# Reading a minibinder interface on a staphylococcal DUF1024 protein

Our target is a DUF1024 family protein from Staphylococcus. Its binding site spans a group of helices and a neighbouring loop containing arginines and tyrosines.

Target sequence: MAYKDMVLGQLTQTAIDERDSTYFEMAKEVEEVYRKAKAFDKVLELHSQHIDTSSIYGSDLPLYARRYEYYDDGLFAYEMYALIKNYLEDE

The binder has 86 residues, arranged as two helices joined by a loop.

Starting sequence: PSPKEKRQARLIARHERHVAKVEDLFAAAIKTLKEIVVAHLRKHSPGGSVSDADAAAVEDKVQGHMMGLLKNVLAMLRADLLAALN

Co-folded model of the target and the binder:
């Protein structure tokens, strides 16, 4: 997102111009919010890939709701772990 | 403290920060996923309505699935810490 770089650049420049480290701390917080938002979107995307959009045999949900059943082929946890490691890696 | 003890303390503190971040991320994701799934359920329900019981059942599926994933991810992070402490 072009706005992320603009916001961080402006906060950093203002910290230098005003000799006020508070703007550096603001930039750190904004950067963490963007990283968390990106990780959050990836979690939602991975979840959507794991929902079966067809009827699942043996579901206890009513027919119209069965597209929200989950299946687990054993790989989802590893994909989630990889996503999480990437989110944490920038520390 | 010794250099080894300082390194171990730093690894443990980092691990604790990572666990807190992951738990916070999952809590936010679960809340939003429940809202998204229930809204989508209402959009596709016969007659445009969903009983409170059906909504709760779908929300429980989201919660259970995501909490299971969280548990597995945290177990993998703990294994990483233990390996680093050796």
């Amino acid at each position: 997102m072009a706005y992320k770089d603009m916001v961080l650049g402006q906060l950093t420049q203002t910290a230098i111009d005003e000799r006020d480290s508070t703007y550096f701390e603001m930039a750190k917080e904004v950067e963490e919010v963007y990283r968390k938002a990106k990780a959050f979107d990836k979690v939602l995307e991975l979840h959507s890939q794991h929902i079966d959009t067809s009827s699942i045999y043996g579901s206890d949900l009513p027919l119209y709701a069965r597209r929200y059943e989950y299946y687990d082929d054993g790989l989802f946890a590893y994909e989630m772990y990889a996503l999480i490691k990437n989110y944490l890696e920038d520390e | 403290p010794s250099p080894k003890e300082k390194r171990q303390a730093r690894l443990i503190a980092r691990h604790e920060r990572h666990v807190a971040k992951v738990e916070d991320l999952f809590a936010a994701a679960i809340k939003t996923l429940k809202e998204i799934v229930v809204a989508h359920l209402r959009k596709h329900s016969p007659g445009g309505s969903v009983s409170d019981a059906d909504a709760a059942a779908v929300e429980d599926k989201v919660q259970g699935h995501m909490m299971g994933l969280l548990k597995n991810v945290l177990a993998m992070l703990r294994a990483d810490l233990l390996a680093a402490l050796n």

Nothing here is measured in a laboratory: every structure and outcome is computed. Each design is made from, and compared with, the parent, meaning the best design so far. Mutations are always in the binder.

## Design 1: F26N

Phe26, in the first helix, rests against target Met80 and Ile84. Does F26N improve predicted binding?

Prediction: No, it is a large regression. The binder cannot be placed reliably, probably because a small polar amide cannot replace a ring against this hydrophobic patch.

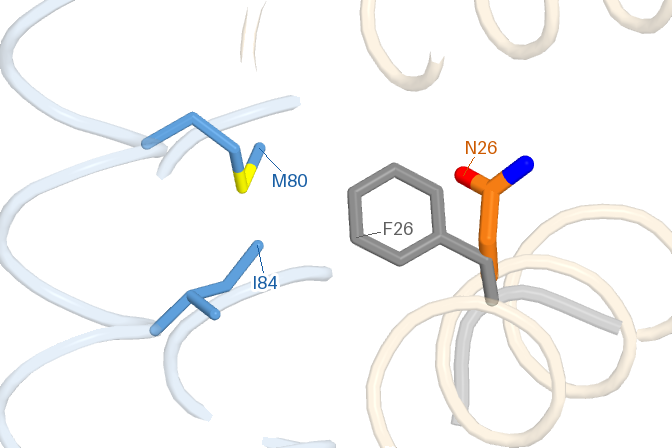
F26N beside target Met80 and Ile84, with the old side chain gray, the new one orange and target residues blue. Throughout, dashed lines are the polar contacts of just the one model drawn; the text goes by what most predictions agree on, which may be fewer bonds.

## Design 2: H40R

His40, late in the first helix, touches target Arg67 and hydrogen-bonds to target Tyr68. Should we expect H40R to enhance affinity, reduce it, or be neutral?

Prediction: Affinity-enhancing, and this becomes the parent. Arg40 only grazes target Ser48 and Tyr68, while binder Asp54 loses target Pro62, so the contacts do not explain the gain.

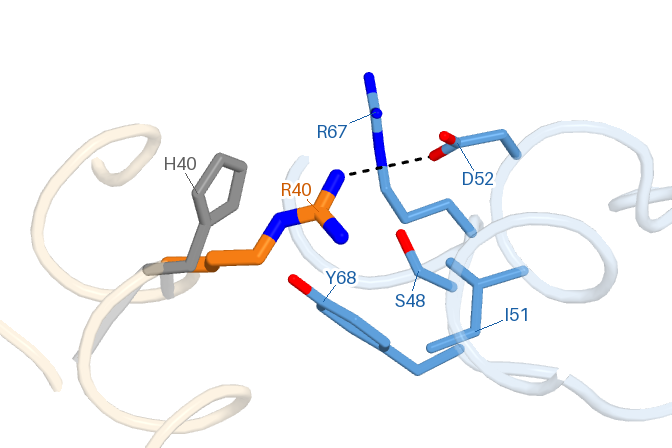
H40R with target Ser48, Arg67 and Tyr68.

## Design 3: H18Y/I36E

In the first helix, His18 lies against target Leu88, and Ile36 brushes target Leu44. With only these mutations, would modelled binding stay the same?

Prediction: No, it would fall sharply. Tyr18 still meets target Leu88, Glu36 has no stable partner, and packing elsewhere even increases. A charge near hydrophobic surface may be costly, but neither mutation is tested alone.

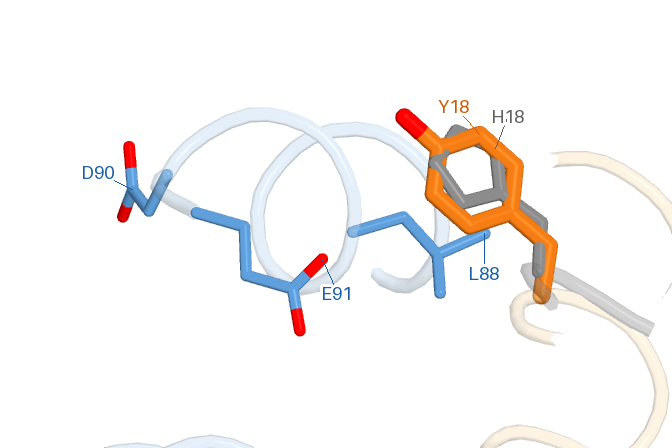
H18Y with target Leu88, Asp90 and Glu91.

## Design 4: L69F/V73K

In the second helix, Leu69 meets target Phe76 and Ala77, while Val73 nestles among target Met80, Tyr81 and Ile84. Is L69F/V73K an improvement?

Prediction: No, a severe regression, with no dependable complex. Burying lysine's charge is a plausible cause, though the larger phenylalanine could also crowd the interface.

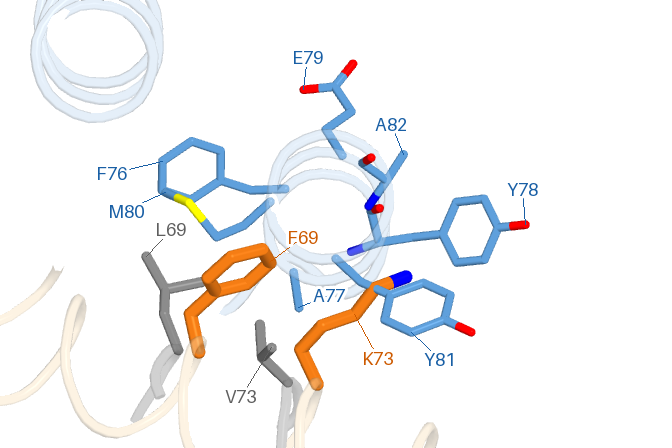
L69F/V73K laid onto the earlier design's pose, near target Phe76, Ala77, Met80 and Tyr81.

## Design 5: D24E/K61M

First-helix Asp24 forms a salt bridge with target Lys36. Second-helix Lys61 forms one with target Glu69 and touches target Leu61 and Tyr70. How should we classify this pair's computed effect?

Prediction: Affinity-reducing. Glu24 keeps its bridge, but Met61 settles against target Arg67 and Tyr68, and the binder's loop leaves target Tyr64. Losing that packing and a charge pair may outweigh the new contacts.

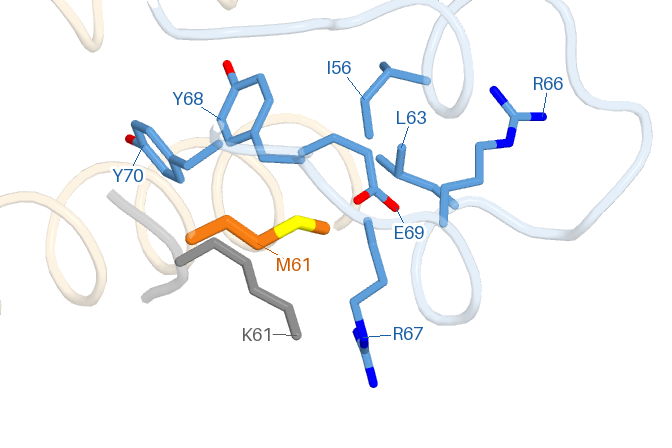
K61M with target Arg67, Tyr68, Glu69 and Tyr70.

## Design 6: H18Y/D24Y/H65N

His18 touches target Leu88, Asp24 pairs with target Lys36, and second-helix His65 sits among target His50, Tyr70 and Phe76. Would predicted binding hold steady with all three replaced?

Prediction: No, it would drop steeply, leaving the binder's position uncertain. Removing both a salt bridge and a ring that fits among aromatics could explain this, but we cannot apportion blame.

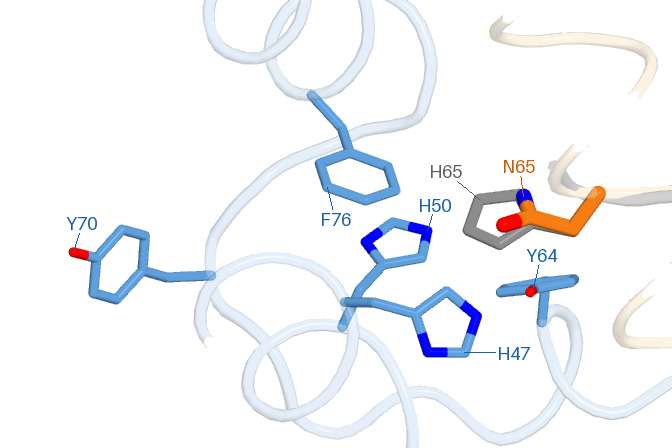
H65N with target His50, Tyr70 and Phe76.

## Design 7: I36M/L77P/D80Y

Ile36 skims target Leu44. In the second helix, Leu77 contacts target Leu88, while Asp80 hydrogen-bonds to target Tyr81 and pairs with target Lys85. Does this trio improve modelled binding?

Prediction: No, it is far worse, and no convincing arrangement emerges. Proline may disrupt the helix, and tyrosine cannot preserve the salt bridge.

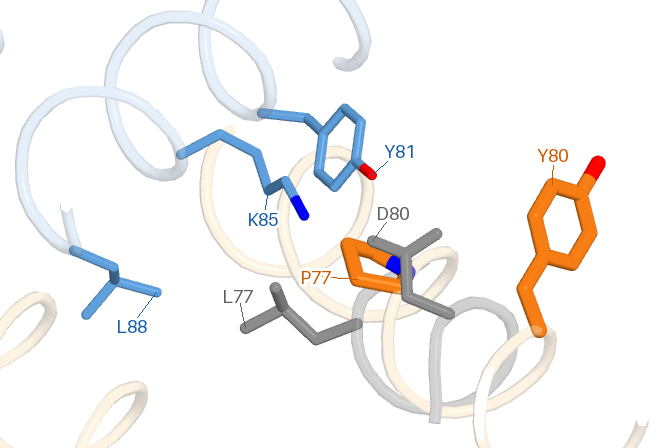
L77P/D80Y overlaid on the earlier design's pose, with target Tyr81, Lys85 and Leu88.

## Design 8: K21E/P46K

First-helix Lys21 pairs with target Glu32, touches target Leu88 and lies near target Arg35, a like charge. Pro46, in the binder's loop, meets target Tyr64. Is the expected effect enhancing, reducing or neutral?

Prediction: Strongly affinity-reducing, without a trustworthy placement. Repulsion from target Glu32 may outweigh any attraction to the arginine, and losing proline may loosen the loop.

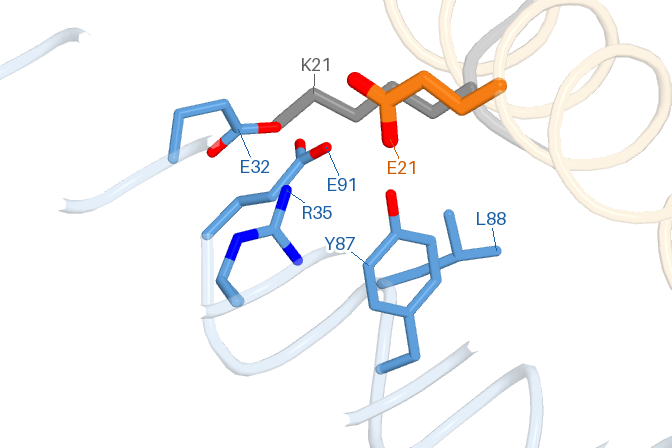
K21E with target Glu32, Arg35 and Leu88.

## Design 9: V58I

Val58, in the second helix, leans on target Tyr68. If one extra carbon were the only difference, would computed binding be unchanged?

Prediction: No, it would decrease. Ile58 holds no consistent contact, and binder Pro46 loses target Tyr64. Perhaps the added bulk shifts this parent's fit against the target loop.

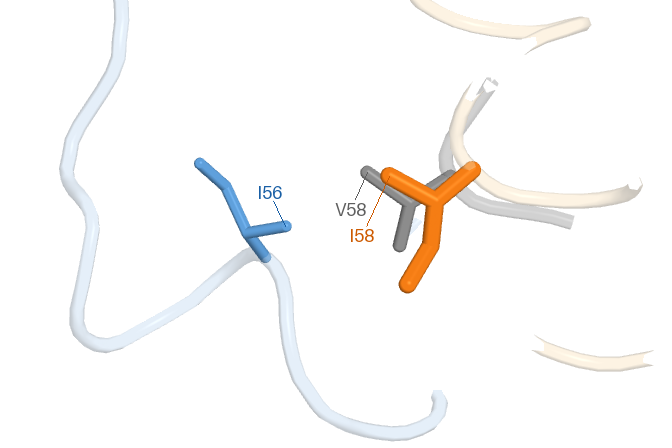
V58I near target Ile56, with the old binder laid onto the new pose.

## Design 10: T32L

Thr32, in the first helix, lies against target Phe40. Does the more hydrophobic leucine improve predicted binding?

Prediction: No, it is a major regression. Leu32 still touches the same ring, so the contacts leave this unexplained. Space may simply be tight.

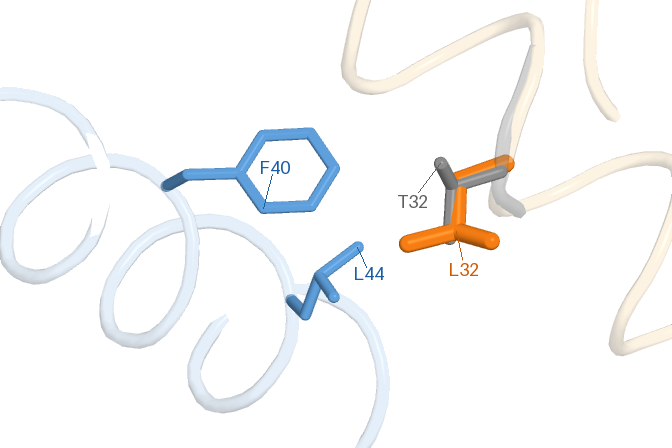
T32L with target Phe40 and Leu44.

## Design 11: K21R/L25E/H65N

Lys21 pairs with target Glu32, and His65 contacts target His50, Tyr70 and Phe76. First-helix Leu25 fits among target Ala39, Phe40 and Tyr87. Which way, if any, do these mutations move modelled affinity?

Prediction: Far downward, and the complex becomes uncertain. Glutamate in a hydrophobic pocket is a likely culprit, although its companions may contribute.

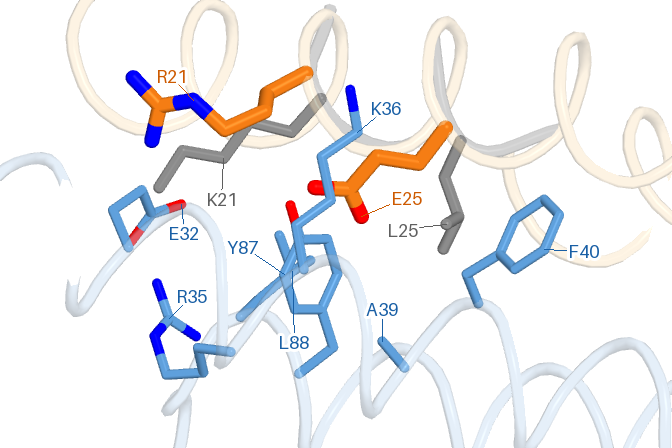
K21R/L25E superimposed on the earlier design's pose, with target Glu32, Ala39, Phe40 and Tyr87.

## Design 12: L25Y/T32N

Leu25 and Thr32 both contact target Phe40. With tyrosine and asparagine in their places, would expected binding remain the same?

Prediction: No, it would decrease greatly, with no reliable docking. Tyrosine may be too bulky for the pocket, and asparagine too polar beside the target ring.

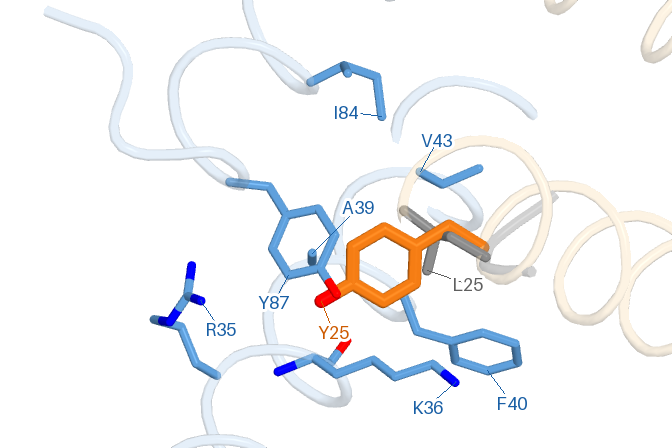
L25Y laid onto the earlier design's pose, among target Ala39, Phe40, Val43 and Tyr87.

## Design 13: R14G/L25K/L33I

Along the first helix, Arg14 has no regular target partner, Leu25 fills its pocket, and Leu33 meets target Leu44 and His47. Is this combination an improvement?

Prediction: No, a large regression, with the binder's placement unresolved. Lysine probably suits the pocket poorly, while glycine and beta-branched isoleucine may weaken the helix.

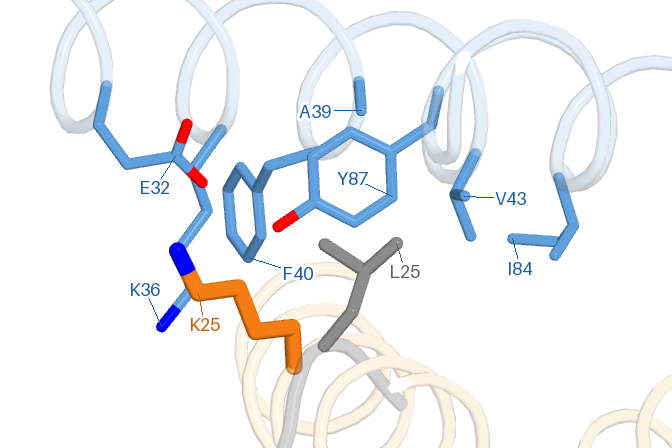
L25K overlaid on the earlier design's pose, with target Ala39, Phe40 and Tyr87.

## Design 14: D80V

Asp80, the partner of target Tyr81 and Lys85, now changes alone. Would you classify its predicted effect as enhancing, reducing or neutral?

Prediction: Strongly affinity-reducing, yielding no credible complex. Valine can supply neither the hydrogen bond nor the salt bridge, suggesting that these polar contacts anchor the helix.

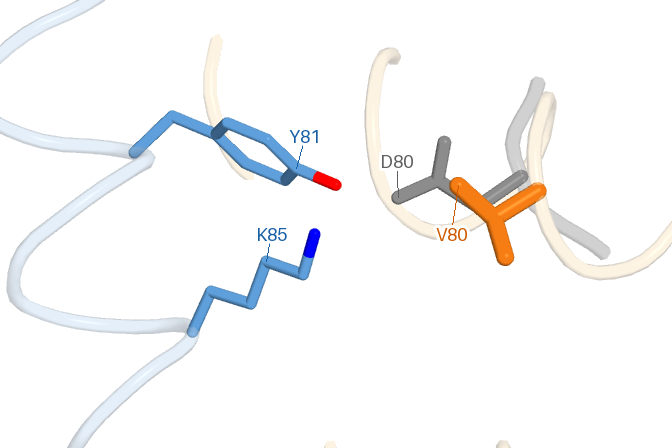
D80V with target Tyr81 and Lys85.

## Design 15: V37A/L69T

First-helix Val37 touches target Tyr68, and Leu69 contacts target Phe76 and Ala77. If both shrink, would computed binding stay the same?

Prediction: No, it would increase, so both mutations join H40R in the parent. Ala37 only brushes target Tyr68, while Thr69 keeps leucine's partners and adds target Met80. Binder Leu25, Met66 and Leu77 gain packing, though the binder's loop leaves target Tyr64. Smaller side chains may let the helices settle closer.

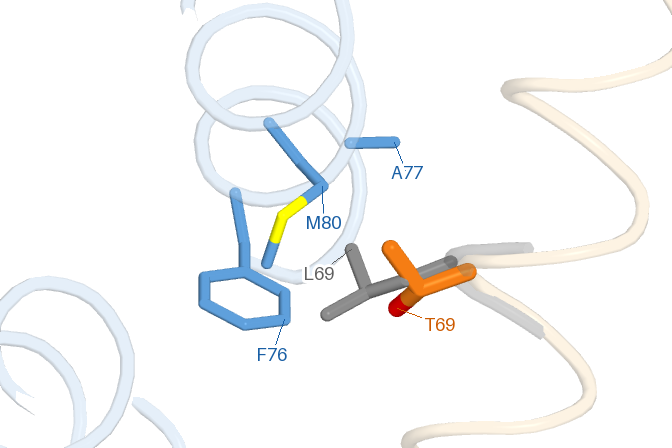
L69T with target Phe76, Ala77 and Met80.

## Design 16: R40H/V58I/K61Q

In this parent, Arg40 rests on target Thr53, and Lys61 contacts target Tyr68, which Val58 scarcely reaches. Do these three mutations improve predicted binding?

Prediction: Yes, and all are kept. His40 packs against and hydrogen-bonds to target Tyr57 and Tyr68. Gln61 lies along target Arg67, Tyr68 and Tyr70, hydrogen-bonding to the backbone of Tyr68, while Ile58 makes only glancing contacts. The new hydrogen bonds may explain the gain. His40 and Ile58 each fare worse in earlier comparisons, so either context matters or Gln61 compensates.

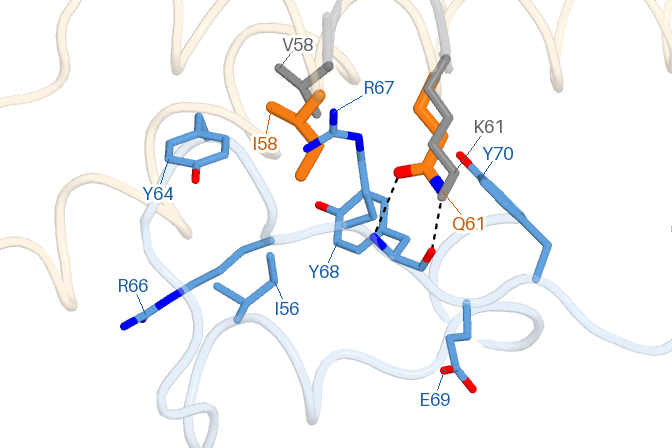
V58I/K61Q with target Ile56, Arg66, Arg67, Tyr68 and Tyr70.

## V37A/V58I/K61Q/L69T: what does this target want?

Design 16 is the best overall, predicted to bind far better than the start, with a confidently modelled interface. Position 40 is histidine again, leaving four net mutations.

Final sequence: PSPKEKRQARLIARHERHVAKVEDLFAAAIKTLKEIAVAHLRKHSPGGSVSDADAAAIEDQVQGHMMGTLKNVLAMLRADLLAALN

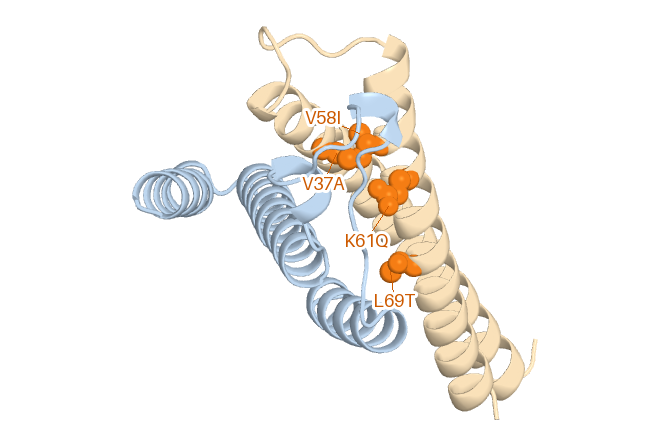
The final complex, with the target pale blue, the binder pale orange and side chains that differ from the start as orange spheres.

The predictions favor a hydrophobic centre, with binder Leu25 against target Phe40, and binder Phe26 and Val73 against target Met80 and Ile84. Flanking positions appear to prefer modest side chains: threonine at binder positions 32 and 69, and alanine at 37.

At the edges, they favor complementary charges, with binder Asp80 facing target Lys85, Lys21 facing target Glu32, and Asp24 facing target Lys36. Near target Tyr68, they favor hydrogen-bonding partners such as binder His40 and Gln61 together. The evidence is cleanest for binder Phe26, Thr32 and Asp80, where single mutations bring large predicted losses. Most other preferences are inferred from combinations.

The predictions argue against putting charges in the hydrophobic centre, breaking the edge salt bridges, placing proline within a contact helix, and assuming that a bigger side chain packs better.